Scientist: The target is arsenate reductase, an enzyme that reduces arsenate to arsenite. Where does our 76-residue minibinder sit on it?

Target: MITIWHNPRCSKSREALKLLQDAGADLTERRYLDNPPDGTDLRVILAMLGVPAIAMMRVREPLFRELGLSRDDSEEVLIDAMSKHPRLIERPIAFQGKRAVIGRPPETVLELI

Starting binder: QVDYEERTINIGGKKAIAYATLRRRPLTYYLVRLDGKLKLAIEFNGKFFVSPIDDDEDVDFVKALFPNYEKYVENQ

The two are predicted to dock like this:
Amino acid sequence: MITIWHNPRCSKSREALKLLQDAGADLTERRYLDNPPDGTDLRVILAMLGVPAIAMMRVREPLFRELGLSRDDSEEVLIDAMSKHPRLIERPIAFQGKRAVIGRPPETVLELI
Amino acid sequence: QVDYEERTINIGGKKAIAYATLRRRPLTYYLVRLDGKLKLAIEFNGKFFVSPIDDDEDVDFVKALFPNYEKYVENQ
């Protein structure tokens, strides 16, 4: 079972979903903008990705600057920001078991197959 | 583990120079020169997907796979 944090308005998110479907993956979609991950969810995903919180954030999203966030903010501050403002979360993110990938480029989601 | 052996590969009927290869099963990543441009090629089940390296996000991803990426940029 692969879970994808999906934004249907994002072309890269749609492309990643189609690649997984075409590969015959057993999928669950999470519309994370409608059902936001909490801090626990985010910490689990970050541990699977093996990256700092900033690496899974949309730092060029105007909201990032509007909230006064910085690339140098602590992990706790950045995770809290993503939990409160899911638009800051990079998409798509796909995971299965202990493996997660950011689908940029979209083909990277095929690492989970 | 990146393989830095240069080789010629065929992508969509065109010859490309692969400067570096990284196998992360089931994918293989290639840093290629195709049509004179440096690109990222991704192989899955014998099919190639070609991504341009255009913005800072693309560059960051490619550098994470191939630390020597910038060595090849000057040949464009």

Colleague: Mainly against the target's last helix and adjoining loops, from Arg104 to Ile113. All structures and binding effects here are computed, not measured. Each mutant is compared with the parent, the best design so far. Swapped residues are always the binder's, and the partners they touch are the target's.

Scientist: Tyr29 hydrogen-bonds to Glu111, while Ser51 grazes Pro105 and Glu107. How does Y29S+S51N change affinity?

Colleague: It probably lowers it sharply, and no reliable pose is predicted. Serine may be too short to reach Glu111, though either swap could be responsible.

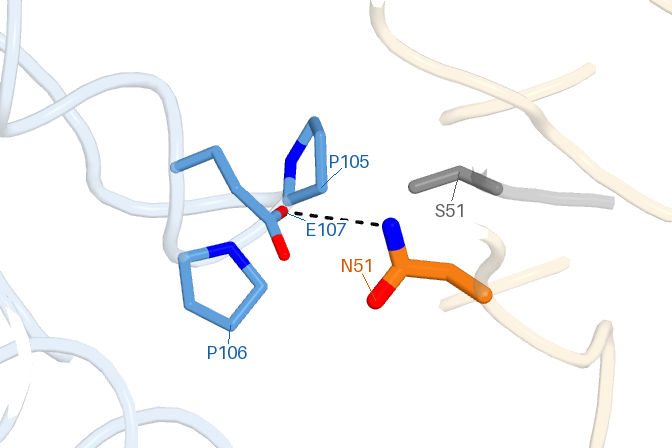
S51N near target Pro105 and Glu107, with the old side chain gray, the new one orange and target residues blue. Dashes in these pictures mark polar contacts in a single prediction; the text follows the consensus of the predictions, so the two can differ.

Scientist: Leu27 rests against Leu110 and Glu111, and Asp55, in a loop, has no steady partner. Is L27F+S51V+D55L harmful or helpful?

Colleague: Very harmful, by prediction, with the binder's placement uncertain. Phenylalanine might crowd the target helix, but its effect isn't isolated.

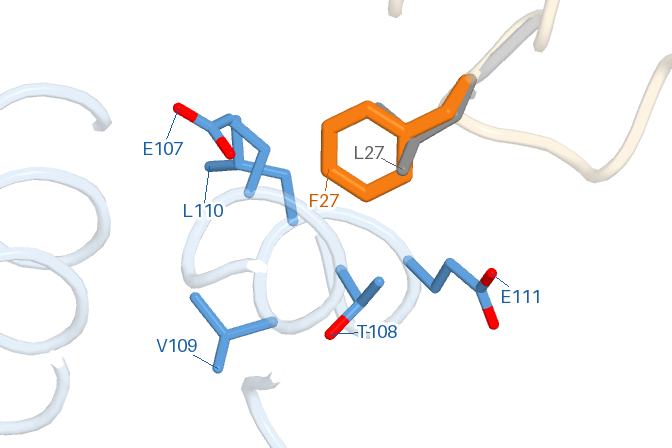
L27F overlaid on the parent's pose, near target Leu110 and Glu111.

Scientist: Arg24 forms a salt bridge with Glu111, and Pro26 touches Glu111 and Ile113. True or false: R24K+P26Y+S51Q would cost some binding.

Colleague: True, a large loss is predicted. No dependable complex emerges to show which swap matters.

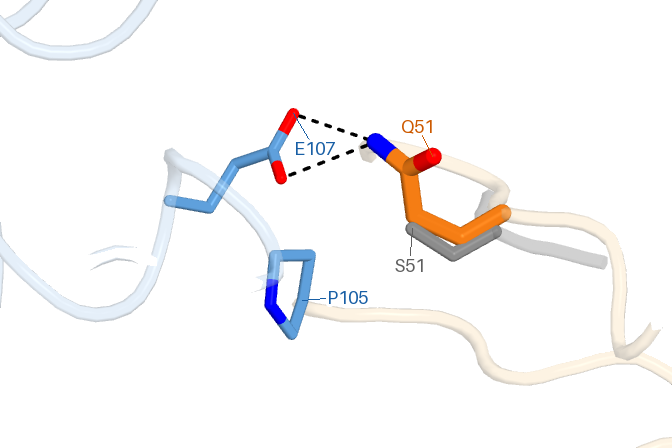
S51Q beside target Pro105 and Glu107.

Scientist: Ile42 lies against Glu107, and Phe61, on the binder's helix, covers Pro105 and Thr108. How would you classify Y29R+I42H+F61V, which also replaces the hydrogen-bonding tyrosine?

Colleague: Strongly affinity-reducing in the prediction, with no clear docking. Disturbing three contacts together may remove too much support.

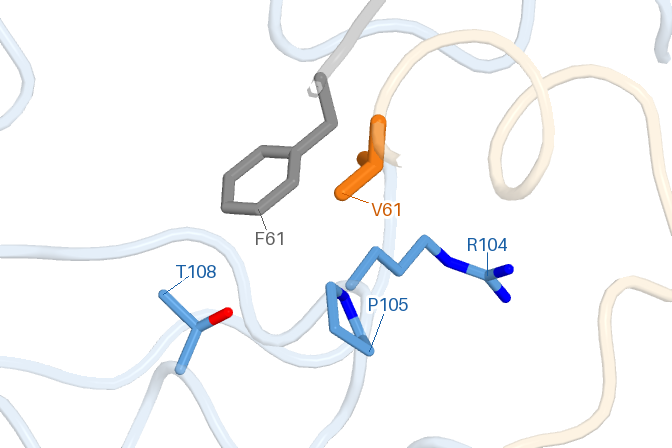
F61V with target Arg104, Pro105 and Thr108.

Scientist: Phe44, on the fourth strand, meets Leu110. With F44I, would the complex be more or less stable?

Colleague: Less stable, as modelled, and the pose becomes uncertain. Isoleucine is still hydrophobic, so the ring's reach or flat shape probably matters.

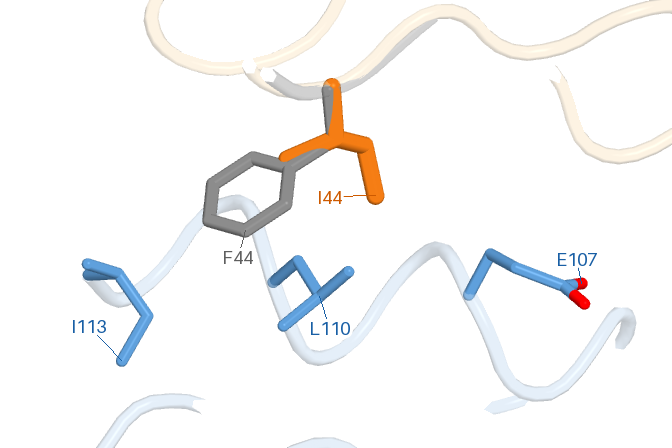
F44I overlaid on the parent's pose, near target Leu110 and Ile113.

Scientist: Leu27 and Phe44 share Leu110, while Ser51 only skims the target. How does L27F+F44N+S51T change affinity?

Colleague: It is expected to lower it. The new contacts are unclear, but polar asparagine is plausibly a poor cover for the target's leucine.

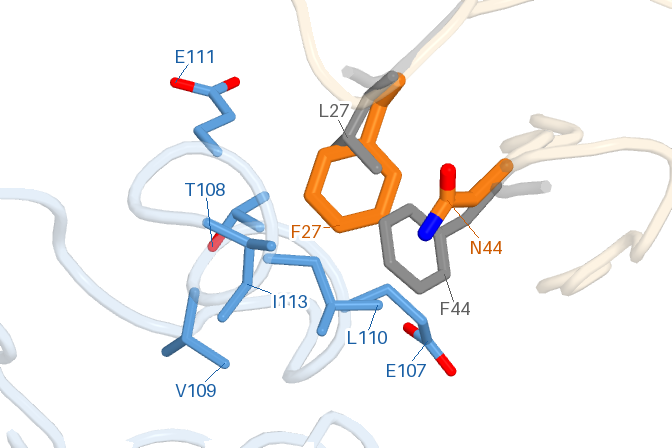
L27F and F44N overlaid on the parent's pose, around target Leu110 and Glu111.

Scientist: Glu57 pairs with the target's Arg60 and Arg104, close to its Glu90. Is E57D+F61E, which also removes the ring over Pro105, harmful or helpful?

Colleague: Harmful, as computed, leaving no trustworthy pose. Shortening one side chain and charging a hydrophobic contact could both loosen the binder's helix from the target.

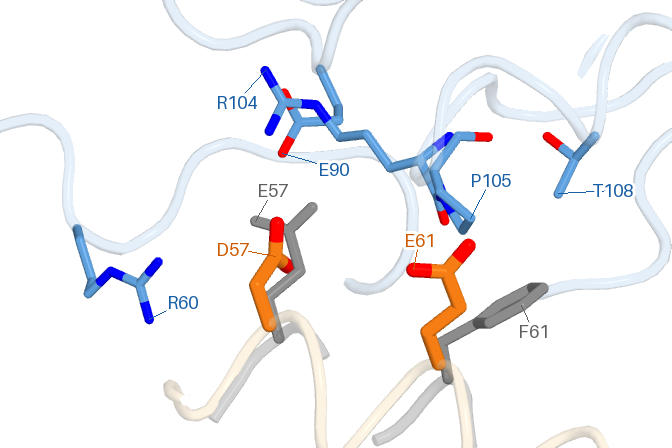
E57D+F61E overlaid on the parent's pose, near target Arg60, Arg104 and Pro105.

Scientist: Phe49, on the fifth strand, touches Leu19 and Glu107, and Arg24 pairs with Glu111. True or false: R24N+F49N would cost binding.

Colleague: True, predicted binding falls steeply, and placement is unresolved. Small, neutral asparagines probably replace neither the charge nor the broad ring.

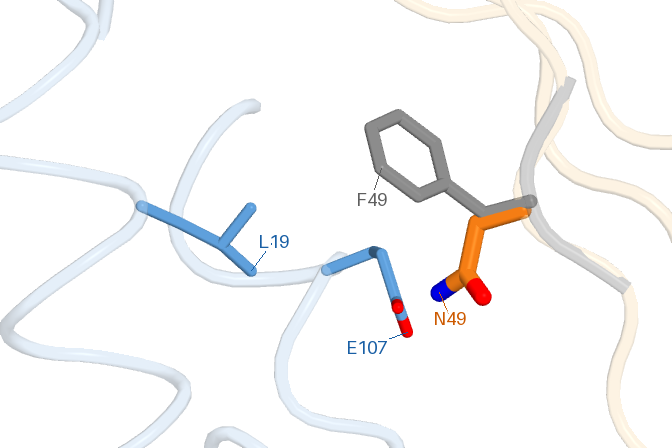
F49N overlaid on the parent's pose, near target Leu19 and Glu107.

Scientist: R24K+P26G+V59R changes that same arginine, the loop proline against Glu111 and Ile113, and Val59, which has no steady partner. How would you classify it?

Colleague: Affinity-enhancing, by prediction, so it becomes the parent. Lys24 keeps the salt bridge, and neither Gly26 nor Arg59 makes a lasting contact, but the binder's Arg25 now leans on Glu111. Glycine may let the loop settle differently, though no single swap can take the credit.

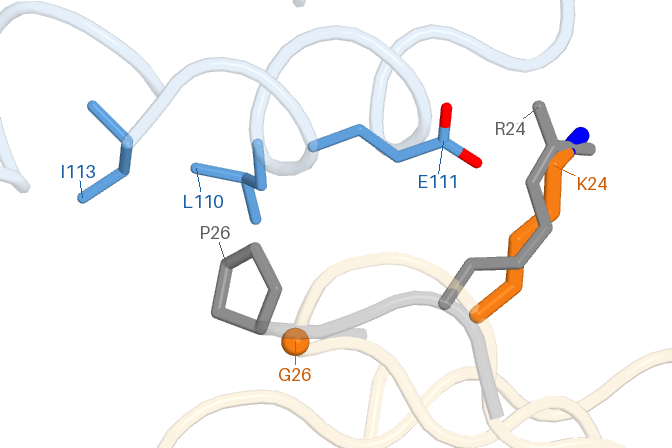
P26G and R24K near target Leu110, Glu111 and Ile113.

Scientist: Asn45 sits in a loop without a regular target contact. Would N45R make the complex more or less stable?

Colleague: More stable, as modelled, and the swap is carried forward. Arg45 only brushes Ile113, so contacts explain little. Its positive charge might suit this acidic end of the target.

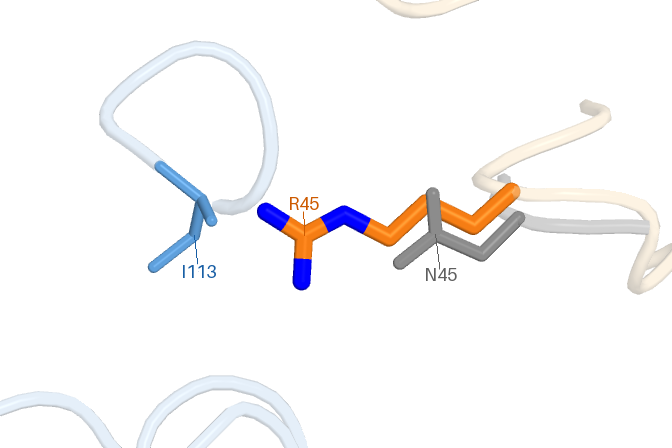
N45R beside target Ile113.

Scientist: In this parent, Arg25 bridges to Glu111 while touching the like-charged Arg99, and Glu57 bridges to Arg104. How does R25M+E57Q change affinity?

Colleague: Predicted affinity drops greatly, with no settled pose. Both swaps remove a charge, so the lost salt bridges probably outweigh any relief from repulsion.

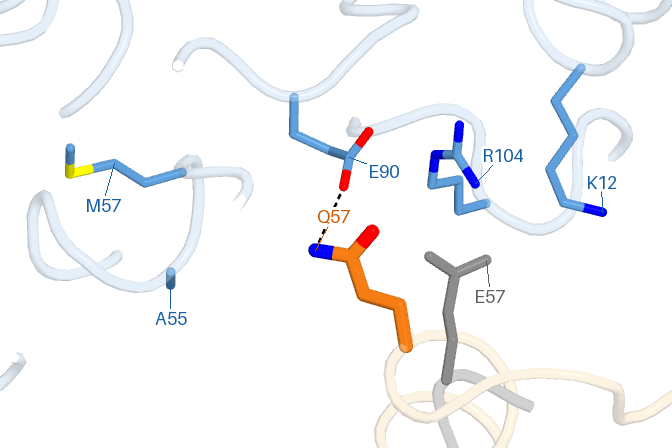
E57Q near target Lys12, Glu90 and Arg104.

Scientist: Leu27, on the third strand, still contacts Leu110 and Glu111. Is L27Y alone harmful or helpful?

Colleague: Very harmful in the prediction, which cannot place the binder reliably. An aromatic ring may not fit here, consistent with both losing mutants that carry L27F.

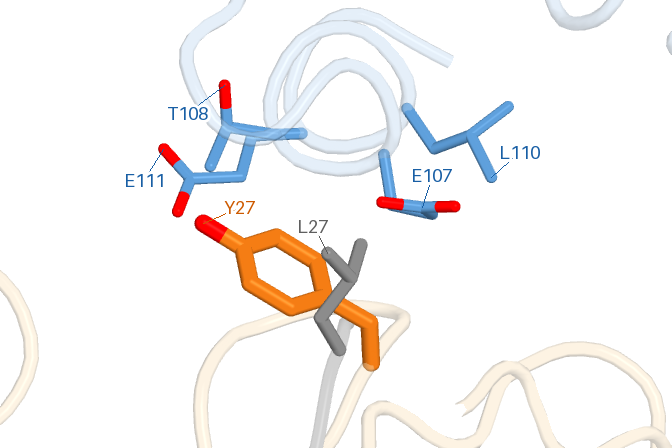
L27Y overlaid on the parent's pose, near target Leu110 and Glu111.

Scientist: Phe44 now touches Leu110 and Ile113, and Glu57 holds Arg104. True or false: F44W+E57D would cost binding.

Colleague: True, a loss is predicted. Trp44 keeps both partners, while Asp57 trades Arg104 for Arg60 and stays near Glu90. The binder's Asp56 also pairs with Arg60, and its Arg45 hydrogen-bonds to the backbone of Ile113. These gains may not repay losing Arg104, or tryptophan may fit less well.

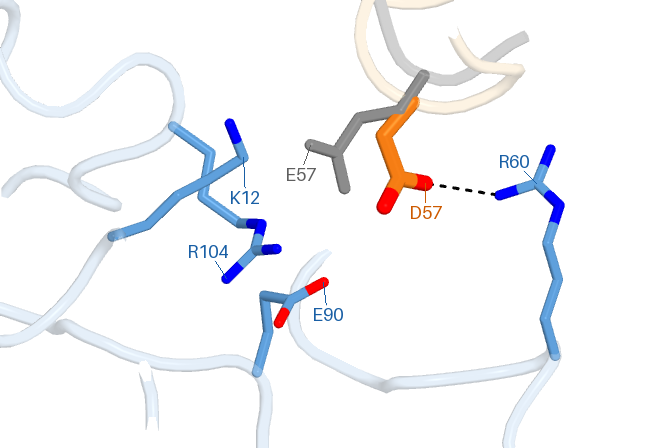
E57D among target Arg60, Glu90 and Arg104.

Scientist: R25K+F44L+E57F changes the salt bridges to Glu111 and Arg104, and the ring over Leu110. How would you classify it?

Colleague: Strongly affinity-reducing, as computed, without a credible pose. Phenylalanine cannot form a salt bridge, and the two smaller replacements may add to the loss.

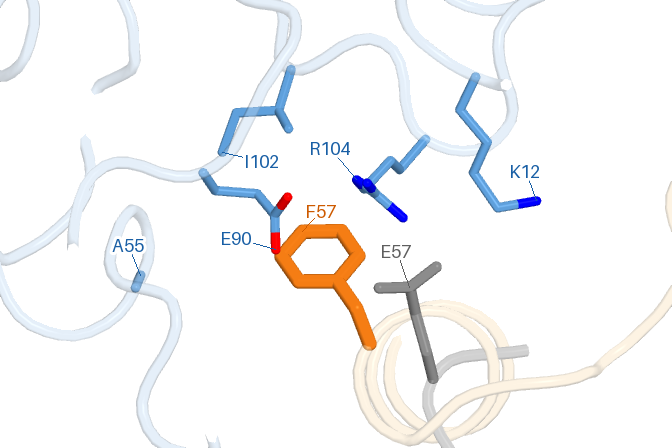
E57F near target Lys12, Glu90 and Arg104.

Scientist: Tyr29 still hydrogen-bonds to Glu111 from the third strand. Would Y29N make the complex more or less stable?

Colleague: Far less stable, by prediction, and its geometry is uncertain. Asparagine can donate a hydrogen bond, but probably lacks the reach of tyrosine's rigid ring.

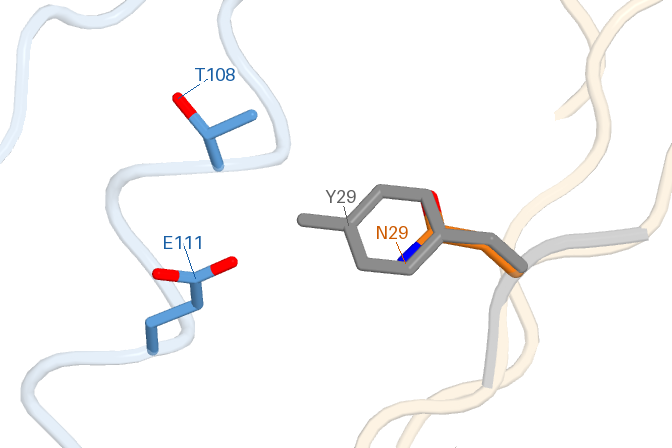
Y29N overlaid on the parent's pose, near target Thr108 and Glu111.

Scientist: Ile42 and Phe49 both touch Glu107, Phe49 also reaches Leu19 and Leu110, and Glu57 pairs with Arg104. How does I42T+F49N+E57D change affinity?

Colleague: It is expected to lower it severely, with no convincing placement. All three side chains shrink, which may leave gaps at the interface.

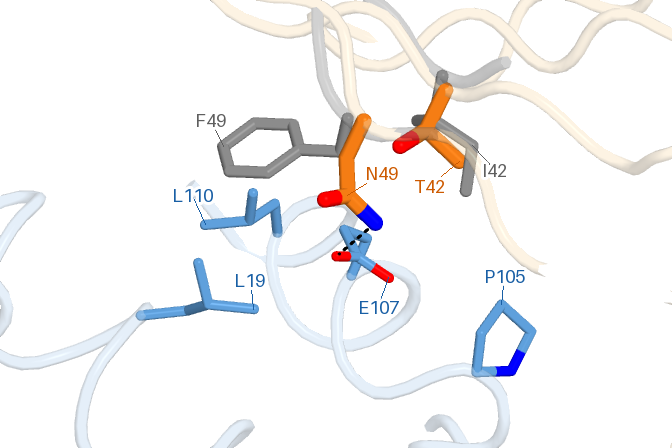
F49N and I42T near target Leu19, Glu107 and Leu110.

Scientist: Arg25 lies against Arg99 and Glu111, and Ile42 against Glu107. Is R25Y+I42H harmful or helpful?

Colleague: Very harmful, as modelled, and the contacts are unresolved. Losing the loop's charge or putting a polar ring in isoleucine's place could each contribute.

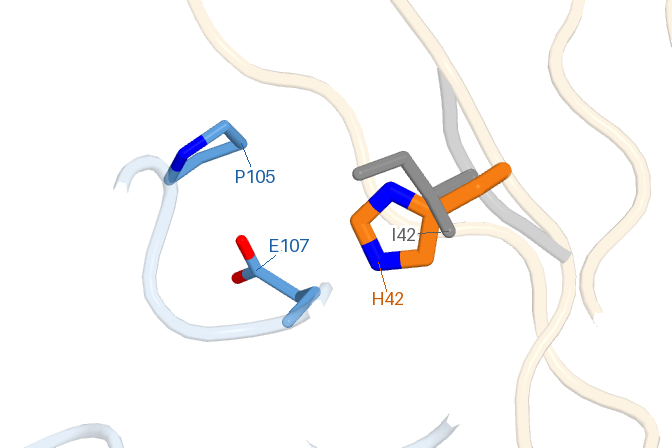
I42H overlaid on the parent's pose, near target Pro105 and Glu107.

Scientist: In the current parent, Lys24 touches Glu111 without a salt bridge, and Ser51 hardly reaches Pro105 and Glu107. True or false: K24R+S51H would cost binding.

Colleague: False, predicted binding rises greatly, and this becomes the parent. Arg24 restores the salt bridge, while His51 nestles against Pro105 and Glu107 and hydrogen-bonds to the latter. Histidine seems to combine shape with polarity, though the two swaps aren't separated. Asparagine, valine, glutamine and threonine here appear only alongside other swaps, so those losses don't rule them out.

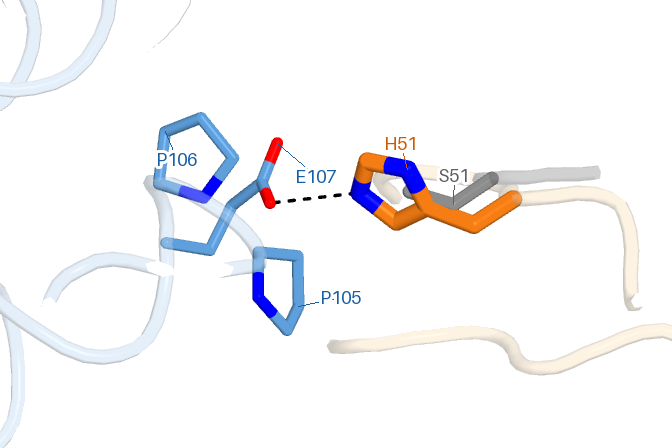
S51H beside target Pro105, Pro106 and Glu107.

Scientist: Arg25 still bridges to Glu111 beside Arg99, Phe49 touches Leu19 and Glu107, and Glu57 pairs with Arg104. How would you classify R25E+F49H+E57Y?

Colleague: Affinity-reducing, by prediction. Glu25 pairs with Arg99, His49 hydrogen-bonds to Glu107, and Tyr57 rests on Arg104. However, two former salt bridges and the Leu19 contact disappear, which probably costs more than the new bonds return.

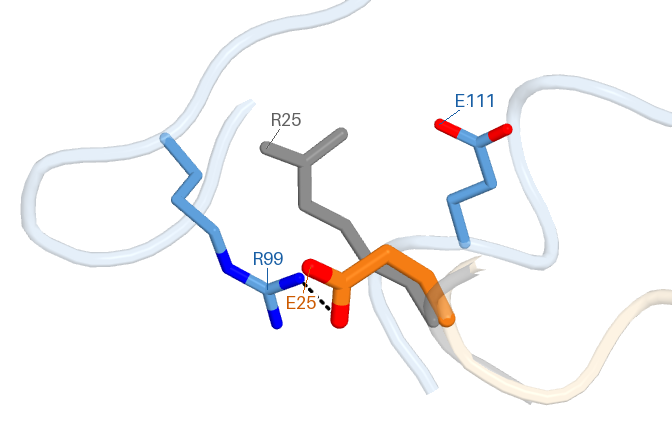
R25E with target Arg99 and Glu111.

Scientist: Which design ranks best overall?

Colleague: The parent containing K24R+S51H, which is predicted to bind far better than the start and has a confidently modelled interface. Position 24 is arginine again, so the net change is P26G+N45R+S51H+V59R.

Its sequence: QVDYEERTINIGGKKAIAYATLRRRGLTYYLVRLDGKLKLAIEFRGKFFVHPIDDDEDRDFVKALFPNYEKYVENQ

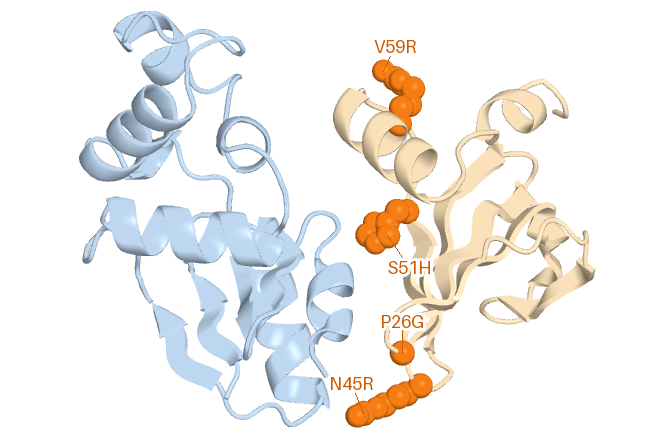
The final complex, with the target pale blue, the binder pale orange and side chains that differ from the start as orange spheres.

Scientist: What does this target want from a binder?

Colleague: The predictions favor hydrophobic packing along its last helix, with polar partners for its glutamates. Target Glu111 takes salt bridges from binder Arg24 and Arg25 and a hydrogen bond from Tyr29. Target Leu110 suits the binder's aliphatic Leu27 and aromatic Phe44. Around target Glu107, binder Ile42 and Phe49 provide packing, with Phe49 extending to Leu19, and His51 adds a ring that can hydrogen-bond. On the binder's helix, acidic Glu57 meets target Arg104, and Phe61 covers Pro105 and Thr108. At the edge, binder position 45 prefers arginine to asparagine.

The clearest things to avoid come from single swaps in the binder: bulky tyrosine at 27, short asparagine at 29 and isoleucine at 44. Combined swaps also argue, less directly, against replacing Arg25 or Glu57, or making positions 42, 49 and 61 polar. A new salt bridge or hydrogen bond has to be weighed against the contacts it displaces.